A nanobody against a DUF2059 domain-containing protein from Massilia

The starting design is a 117-residue nanobody, modelled against a largely helical site on a DUF2059 domain-containing protein from an unclassified Massilia. The target sequence may be just one domain of that protein.

Target: MLREIAIAAVARATSYGITDASAQHLFAGLMMTVSPSFDDHAMVKAYLTNPNVPQAERLSQMIAQLPDQTWEQIVRTKRYDALFELEPGQVGGLS

Starting nanobody: QVQLQESGGGLVEAGGSLRLSCLGSGLDLSYYKMGWFRQAPGKEREFVASISWDGSSTNYADSVKGRFTISRDNAKNTVYLQMSSLKPEDTAVYYCAGALRSVYVVWGQGTQVTVSS

Residues are numbered sequentially along each chain, without an antibody numbering scheme. The nanobody's CDR1 lies along a target helix, with Leu27, Tyr31 and Tyr32 covering the target's Leu26, Gly29 and Thr33. CDR3 reaches from Thr33 and Val34 of that helix to the target's Ile63, Asp68 and Trp71. Every structure and binding effect described here is calculated, and none is measured. Each trial places mutations in the current lead, the best nanobody so far, and is judged against it.

Trial 1 is p.Leu100Phe/p.Val105Tyr, both in CDR3. Leu100 rests on the target's Ile63 and Trp71, and Val105 on its Thr33 and Val34. The pair is predicted to be very harmful. No reliable pose emerges, perhaps because an aromatic ring is too bulky for one or both sites.

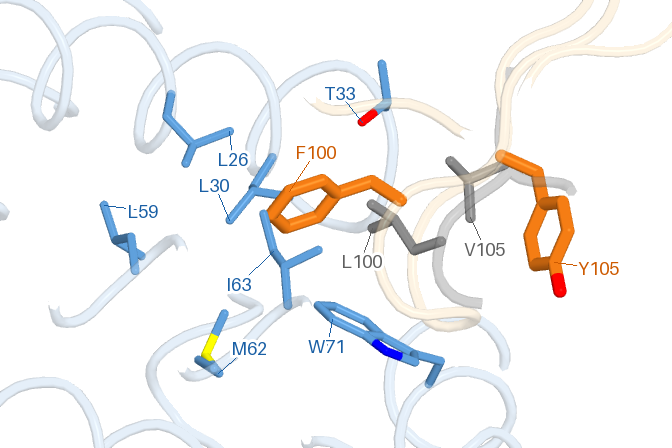
p.Leu100Phe/p.Val105Tyr overlaid on the earlier pose, with old side chains in gray, new ones in orange and target residues, including Thr33, Ile63 and Trp71, in blue. Here and below, any dashes link polar atoms that lie close in one sampled model; the discussion ignores those that don't recur across predictions.

Trial 2 turns to CDR1 with p.Gly26Phe/p.Ser30Arg. Gly26 only grazes the target's Met32, and Ser30 has no lasting contact. Predicted affinity is much higher, and this becomes the current lead. Phe26 lies against the target's Leu2 and makes a backbone hydrogen bond to its His25, while Arg30 finds no steady partner. Covering a hydrophobic patch that glycine could not reach is a plausible reason, though the two mutations are not separated.

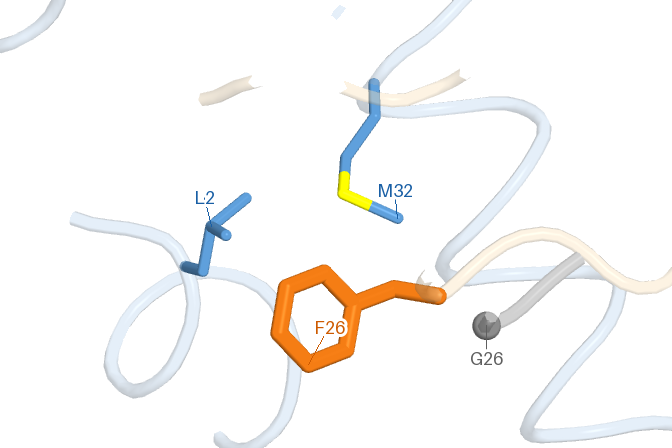
p.Gly26Phe beside the target's Leu2 and Met32.

In trial 3, p.Asp28Ser/p.Trp53Arg replaces an aspartate that brushes the target's His25 and a CDR2 tryptophan with no consistent contact. The change is predicted to be helpful, and both mutations are kept. Ser28 remains marginal, while Arg53 leans on the target's Ala64. That contact may contribute, as might a more positive charge facing a site that includes acidic residues.

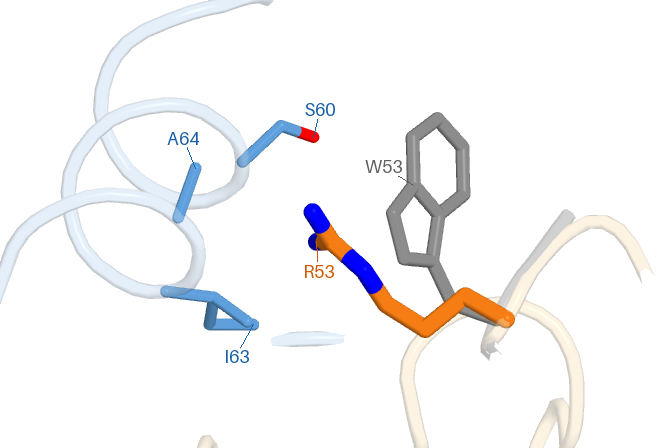
p.Trp53Arg with the target's Ser60, Ile63 and Ala64.

Trial 4 tests p.Tyr31Leu/p.Ser102Asp. Tyr31 covers the target's Leu26, and Ser102 hydrogen-bonds to its Asp68 through both backbone and side chain. Predicted affinity is far lower, and the model cannot place the nanobody with confidence. Leucine may cover too little of the helix, and aspartate would bring like charges together, but the share of each is unknown.

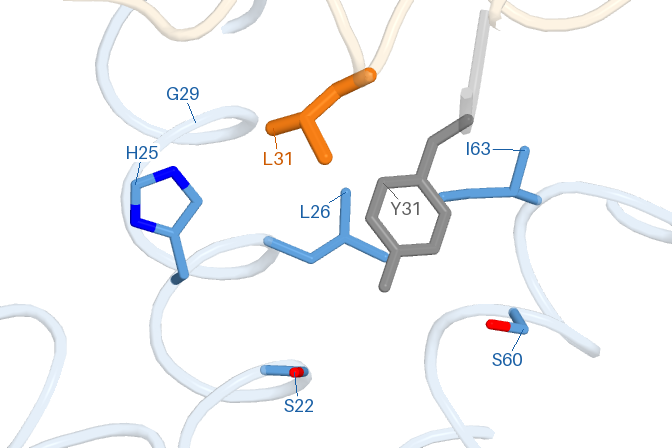
p.Tyr31Leu among the target's Ser22, Leu26 and Ile63.

Trial 5, p.Tyr31Arg/p.Arg53Phe, changes the same tyrosine on the target's Leu26, along with the arginine on its Ala64. This is predicted to be strongly harmful, leaving no dependable pose. A charged, flexible side chain is probably a poor substitute for a ring against leucine, although Phe53 could also be responsible.

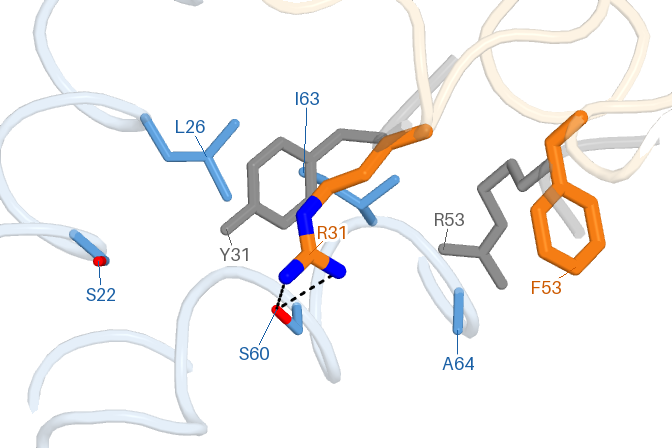
p.Tyr31Arg/p.Arg53Phe near the target's Leu26, Ser60 and Ala64.

For trial 6 the mutations are p.Tyr32Glu/p.Arg53Leu. Tyr32 both presses on and hydrogen-bonds to the target's Thr33, and Arg53 touches its Ala64. The result is a much lower predicted affinity and an uncertain placement. Glutamate removes the ring and could bury a charge against the helix, which may matter alongside the loss of Arg53.

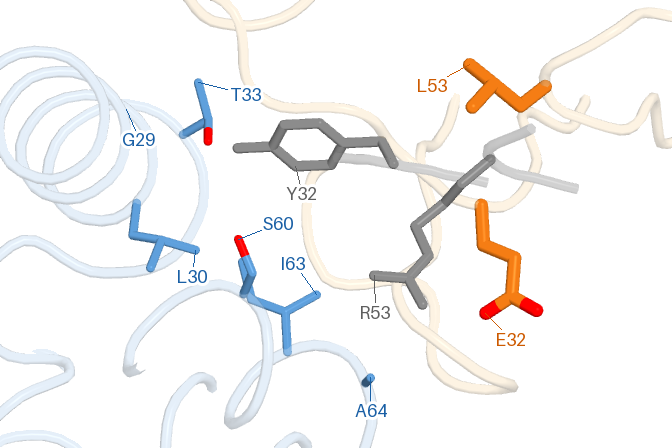
p.Tyr32Glu/p.Arg53Leu with the target's Gly29, Thr33 and Ala64.

Trial 7 makes p.Phe26Tyr/p.Val103Ser. Phe26 meets the target's Leu2 and His25, while Val103 nestles against its Asp68, Trp71 and Glu72. The prediction is that this is very harmful, and no convincing complex forms. Both mutations put a hydroxyl into a nonpolar contact, and serine also offers less surface than valine, so either could weaken the packing.

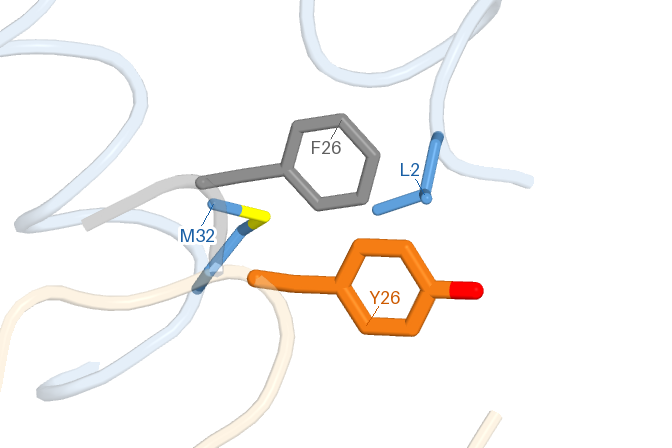
p.Phe26Tyr beside the target's Leu2 and Met32.

Trial 8 brings p.Leu27Phe/p.Ser102Tyr. Leu27 lies over the target's Gly29 and Thr33, and Ser102 is hydrogen-bonded to its Asp68. Predicted affinity is far lower. Phe27 keeps only the Thr33 contact, and Tyr102 keeps the backbone bond and leans on Asp68 but lacks serine's side-chain bond. The nanobody's Gln3 gains a hydrogen bond to the target's Met32 backbone, and its Arg101 gains a salt bridge to Asp68. Meanwhile, Phe26 loses its bond to the target's His25, and Arg101 its bond to the target's Leu66 backbone. With gains and losses mixed, the contacts do not readily explain so large a drop.

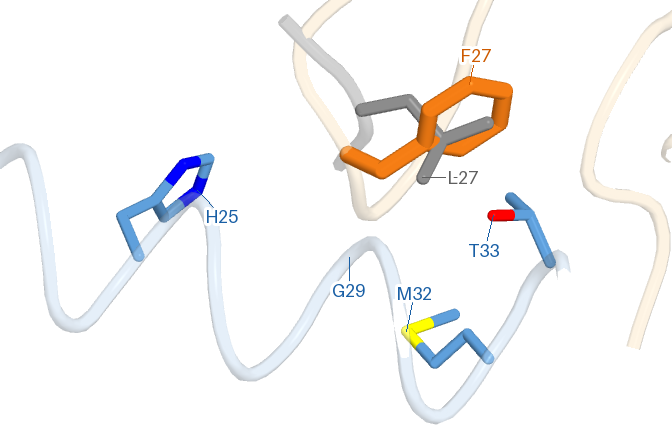
p.Leu27Phe along the target's His25, Gly29, Met32 and Thr33.

Trial 9 is p.Leu27Phe/p.Tyr31Trp, pairing the leucine on the target's Gly29 and Thr33 with the tyrosine on its Leu26. These mutations are predicted to be helpful, and both join the current lead. Phe27 again sits on Thr33, and Trp31 spans the target's Leu26 and Ser60. The Gln3 bond appears and the Phe26 bond disappears as in trial 8, and the nanobody's Arg30 now hydrogen-bonds to the target's Ser22. The larger indole may help by bridging two helical segments. Since Phe27 is acceptable here, Tyr102 becomes the likelier cause of the previous loss.

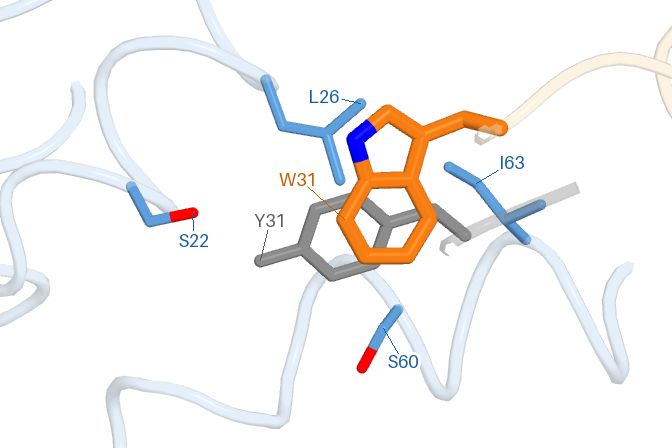
p.Tyr31Trp with the target's Ser22, Leu26, Ser60 and Ile63.

In trial 10, p.Phe27Trp/p.Arg101Glu alters the ring on the target's Thr33 and a well-connected CDR3 residue. Arg101 hydrogen-bonds to the backbone of the target's Ala64 and Leu66 and rests on its Pro67 and Trp71. Predicted affinity ends up much lower, without a trustworthy pose. Glutamate cannot donate hydrogen bonds to backbone carbonyls and would sit near the target's Asp68. Trp27 may also be too large.

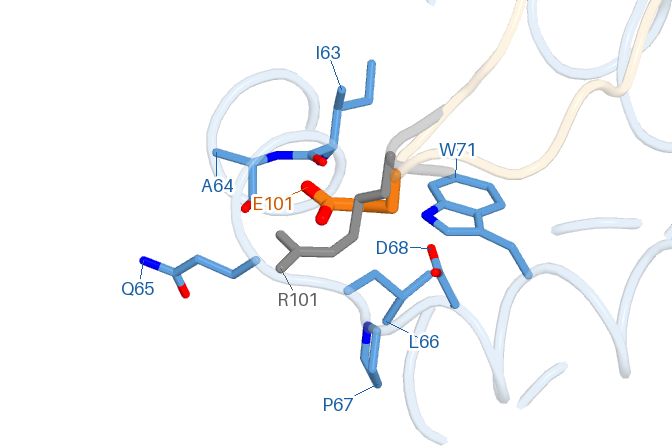
p.Arg101Glu overlaid on the earlier pose, with the target's Ala64, Leu66, Asp68 and Trp71.

Trial 11, p.Arg101Lys/p.Ser102Asp, changes that same arginine and the neighboring serine, which in the current lead holds the target's Asp68 through its backbone alone. The pair is predicted to be harmless, with no clear gain, so the current lead stays. Lys101 retains the contacts with the target's Ala64 and Trp71. Asp102 keeps the backbone bond despite the like charge beside it, and the nanobody's Arg30 lets go of the target's Ser22. Lysine seems to preserve the essentials at 101: a long nonpolar stem with a positive, hydrogen-donating tip.

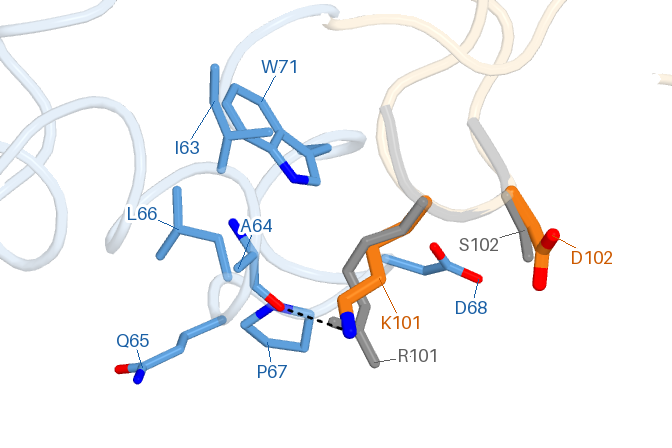
p.Arg101Lys/p.Ser102Asp against the target's Ala64, Asp68 and Trp71.

Trial 12 introduces p.Leu100Phe/p.Arg101Tyr, where leucine meets the target's Ile63 and Trp71 and arginine binds the backbone of its Ala64 and Leu66. The combination is predicted to be severely harmful, and the pose is unresolved. Phe100 has now twice accompanied this result, suggesting a tight space, although losing the arginine could be enough.

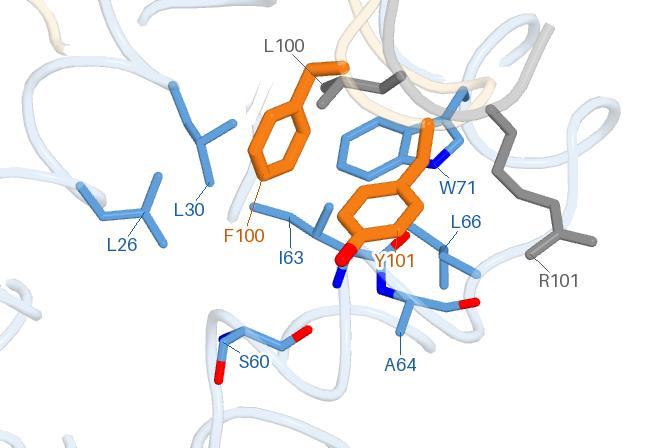
p.Leu100Phe/p.Arg101Tyr overlaid on the earlier pose, with the target's Ile63, Ala64 and Trp71.

Trial 13 is p.Arg30Asn/p.Arg101Tyr. Arg30 hydrogen-bonds to the target's Ser22, and Arg101 to its Ala64 and Leu66. Again the predicted affinity is far lower. Asn30 makes no stable contact, and Tyr101 merely leans on the target's Asp68. Trial 11 lost the Ser22 bond without evident cost, so the missing interactions at 101 are the more probable cause.

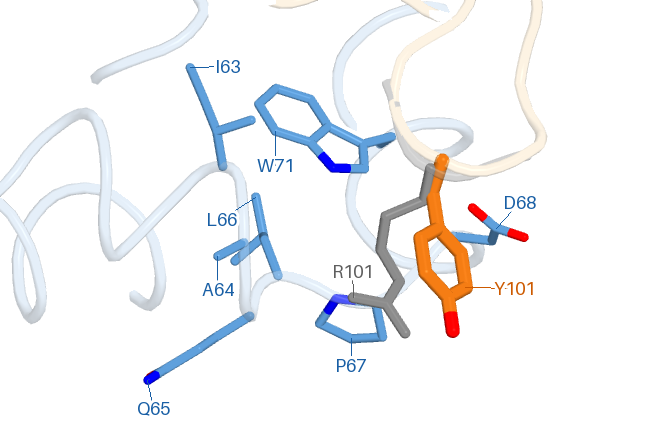
p.Arg101Tyr with the target's Ala64, Leu66, Asp68 and Trp71.

Trial 14 applies p.Phe26Leu/p.Phe27Met to two CDR1 rings. In the current lead, Phe26 covers the target's Leu2 and Met32, and Phe27 its Thr33. The swap is predicted to be harmful. Both replacements keep the same partners, and the nanobody's Trp31 picks up the target's Ile63, but Arg101 loses its bond to the target's Leu66. Flexible aliphatic chains may cover this surface less well than rings, though the contacts alone do not settle it.

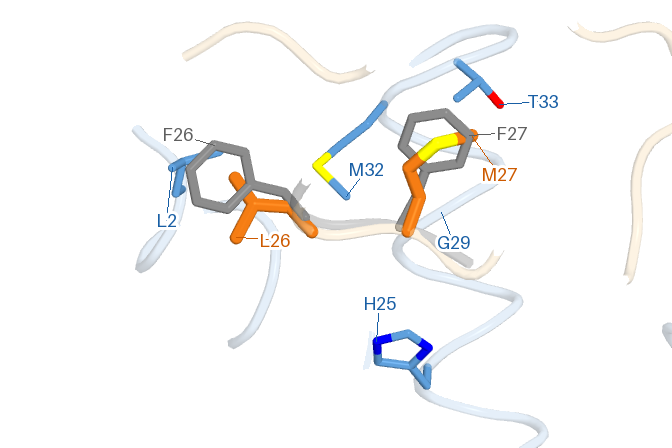
p.Phe26Leu/p.Phe27Met beside the target's Leu2, Met32 and Thr33.

With trial 15, p.Arg30Ser/p.Ser102Asp, the residues changed are those bonded to the target's Ser22 and Asp68. Predicted affinity is lower. Ser30 has no regular partner, and Asp102 keeps its backbone bond while sitting close to the like charge of Asp68. The nanobody's Gln1 leaves the target's Leu2, and Arg101 again loses Leu66. Asp102 was tolerated alongside Lys101, so repulsion alone is an incomplete explanation, and removing Arg30's charge or reach may contribute.

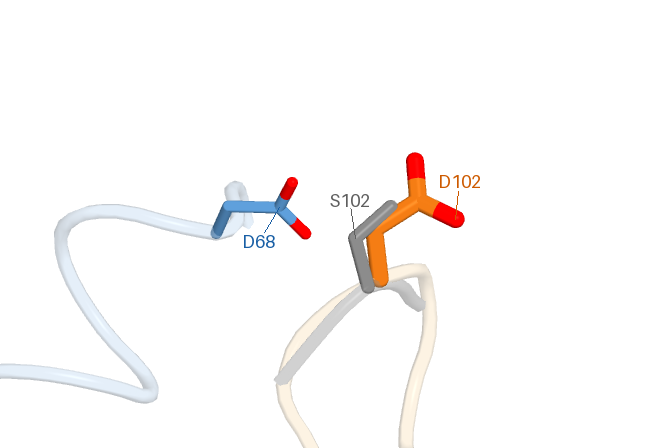
p.Ser102Asp next to the target's Asp68.

Trial 16 tries p.Ser102Arg/p.Val105Ile, at the backbone bond to the target's Asp68 and the valine on its Thr33 and Val34. This is predicted to be very harmful, with no credible pose. Arginine looks attractive beside an aspartate, but like tyrosine it may be too large at 102. Isoleucine's extra carbon could also crowd the contact at 105.

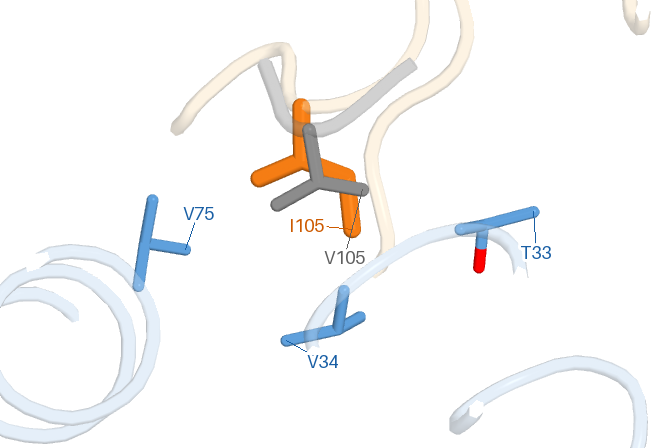
p.Val105Ile with the target's Thr33, Val34 and Val75.

In trial 17, p.Phe27His/p.Tyr32Phe changes two rings that rest on the target's Thr33, with Tyr32 also hydrogen-bonded to it. A much lower predicted affinity follows, and the nanobody has no well-defined position. Histidine makes a nonpolar contact more polar, while phenylalanine lacks tyrosine's hydroxyl. Either could loosen the hold on this threonine.

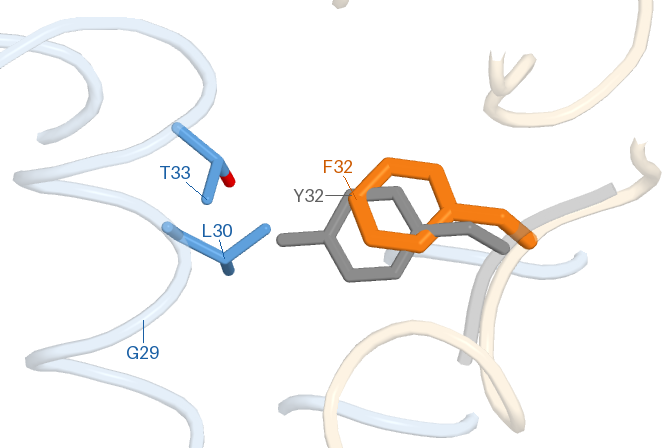
p.Tyr32Phe near the target's Gly29, Leu30 and Thr33.

Trial 18 is p.Tyr32Asn/p.Val105Asn. Both original residues touch the target's Thr33, and Val105 also reaches its Val34. The mutations are predicted to be highly harmful, and the model settles on no firm pose. Asparagine can form hydrogen bonds, but probably replaces neither the tyrosine's reach nor the valine's nonpolar surface.

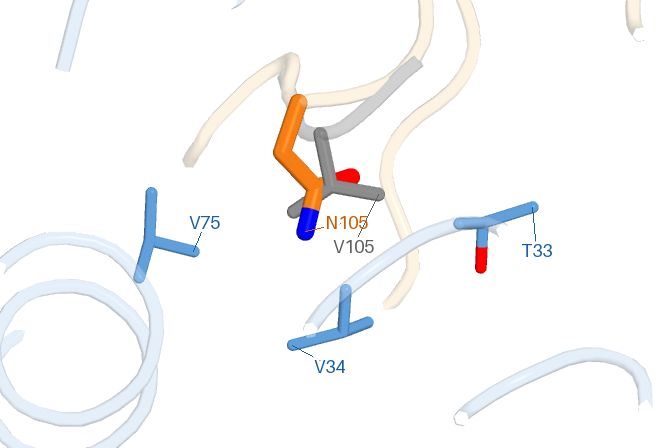
p.Val105Asn overlaid on the earlier pose, with the target's Thr33, Val34 and Val75.

Trial 19 combines p.Phe26Leu/p.Ser28Ile. Phe26 sits on the target's Leu2 and Met32, and Ser28 just skims its His25. Predicted affinity is far lower. The leucine keeps both partners and Ile28 now presses on His25, while the nanobody's Arg30 loses the target's Ser22. The contacts explain little of this drop. A branched side chain at 28 might distort CDR1, adding to any cost of losing the ring at 26.

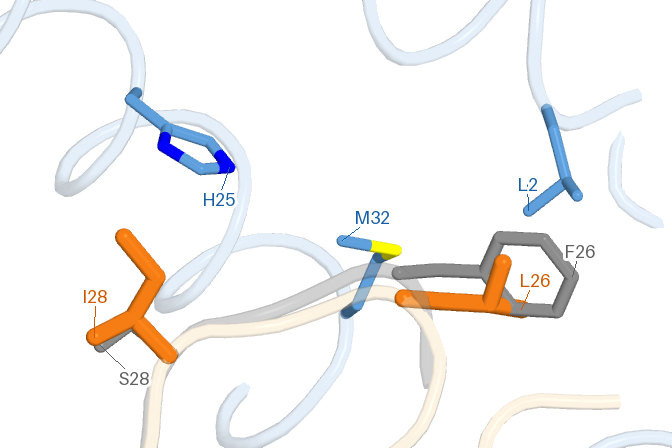
p.Phe26Leu/p.Ser28Ile with the target's Leu2, His25 and Met32.

The best design overall is the one from trial 9, carrying p.Gly26Phe/p.Leu27Phe/p.Asp28Ser/p.Ser30Arg/p.Tyr31Trp/p.Trp53Arg. Its predicted affinity is much higher than that of the starting design, and its interface is modelled with confidence.

Final nanobody: QVQLQESGGGLVEAGGSLRLSCLGSFFSLRWYKMGWFRQAPGKEREFVASISRDGSSTNYADSVKGRFTISRDNAKNTVYLQMSSLKPEDTAVYYCAGALRSVYVVWGQGTQVTVSS

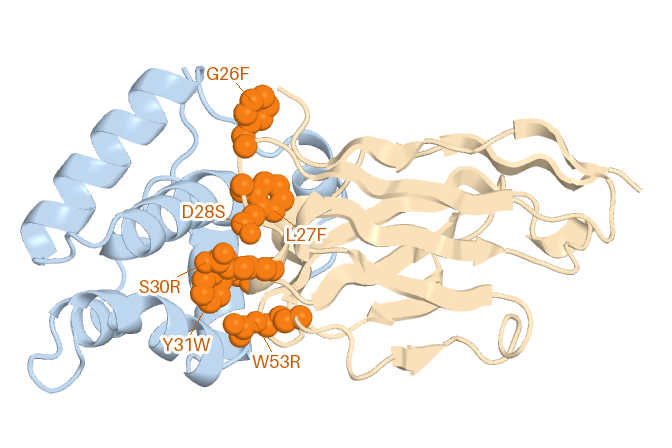
The whole final complex, with the target in pale blue, the nanobody in pale orange and side chains that differ from the start as orange spheres.

Because the mutations came in pairs, preferences at single positions remain inferences. In CDR1, the predictions favor an aromatic face: Phe26 on the target's Leu2 and Met32, Phe27 on its Thr33, Trp31 across its Leu26 and Ser60, and Tyr32 supplying both a ring and a hydrogen bond to Thr33. They also favor a small residue at nanobody position 28 and arginines at 30 and 53, though Arg53 has no steady contact in the final model.

In CDR3, the predictions favor the starting sequence. Leu100 and Val103 provide compact hydrophobic side chains around the target's Trp71, and Val105 does the same at its Thr33 and Val34, beside the nanobody's untested Val106. Position 101 appears to need a long, positive side chain, arginine or lysine, that reaches the backbone at the target's Ala64. Position 102 does best staying small, with its backbone bonded to the target's Asp68. The changes to avoid, on these predictions, are extra bulk at nanobody positions 100, 102 and 105, polar replacements for the hydrophobic contacts, loss of Tyr32, and removal of the positive charge at 101.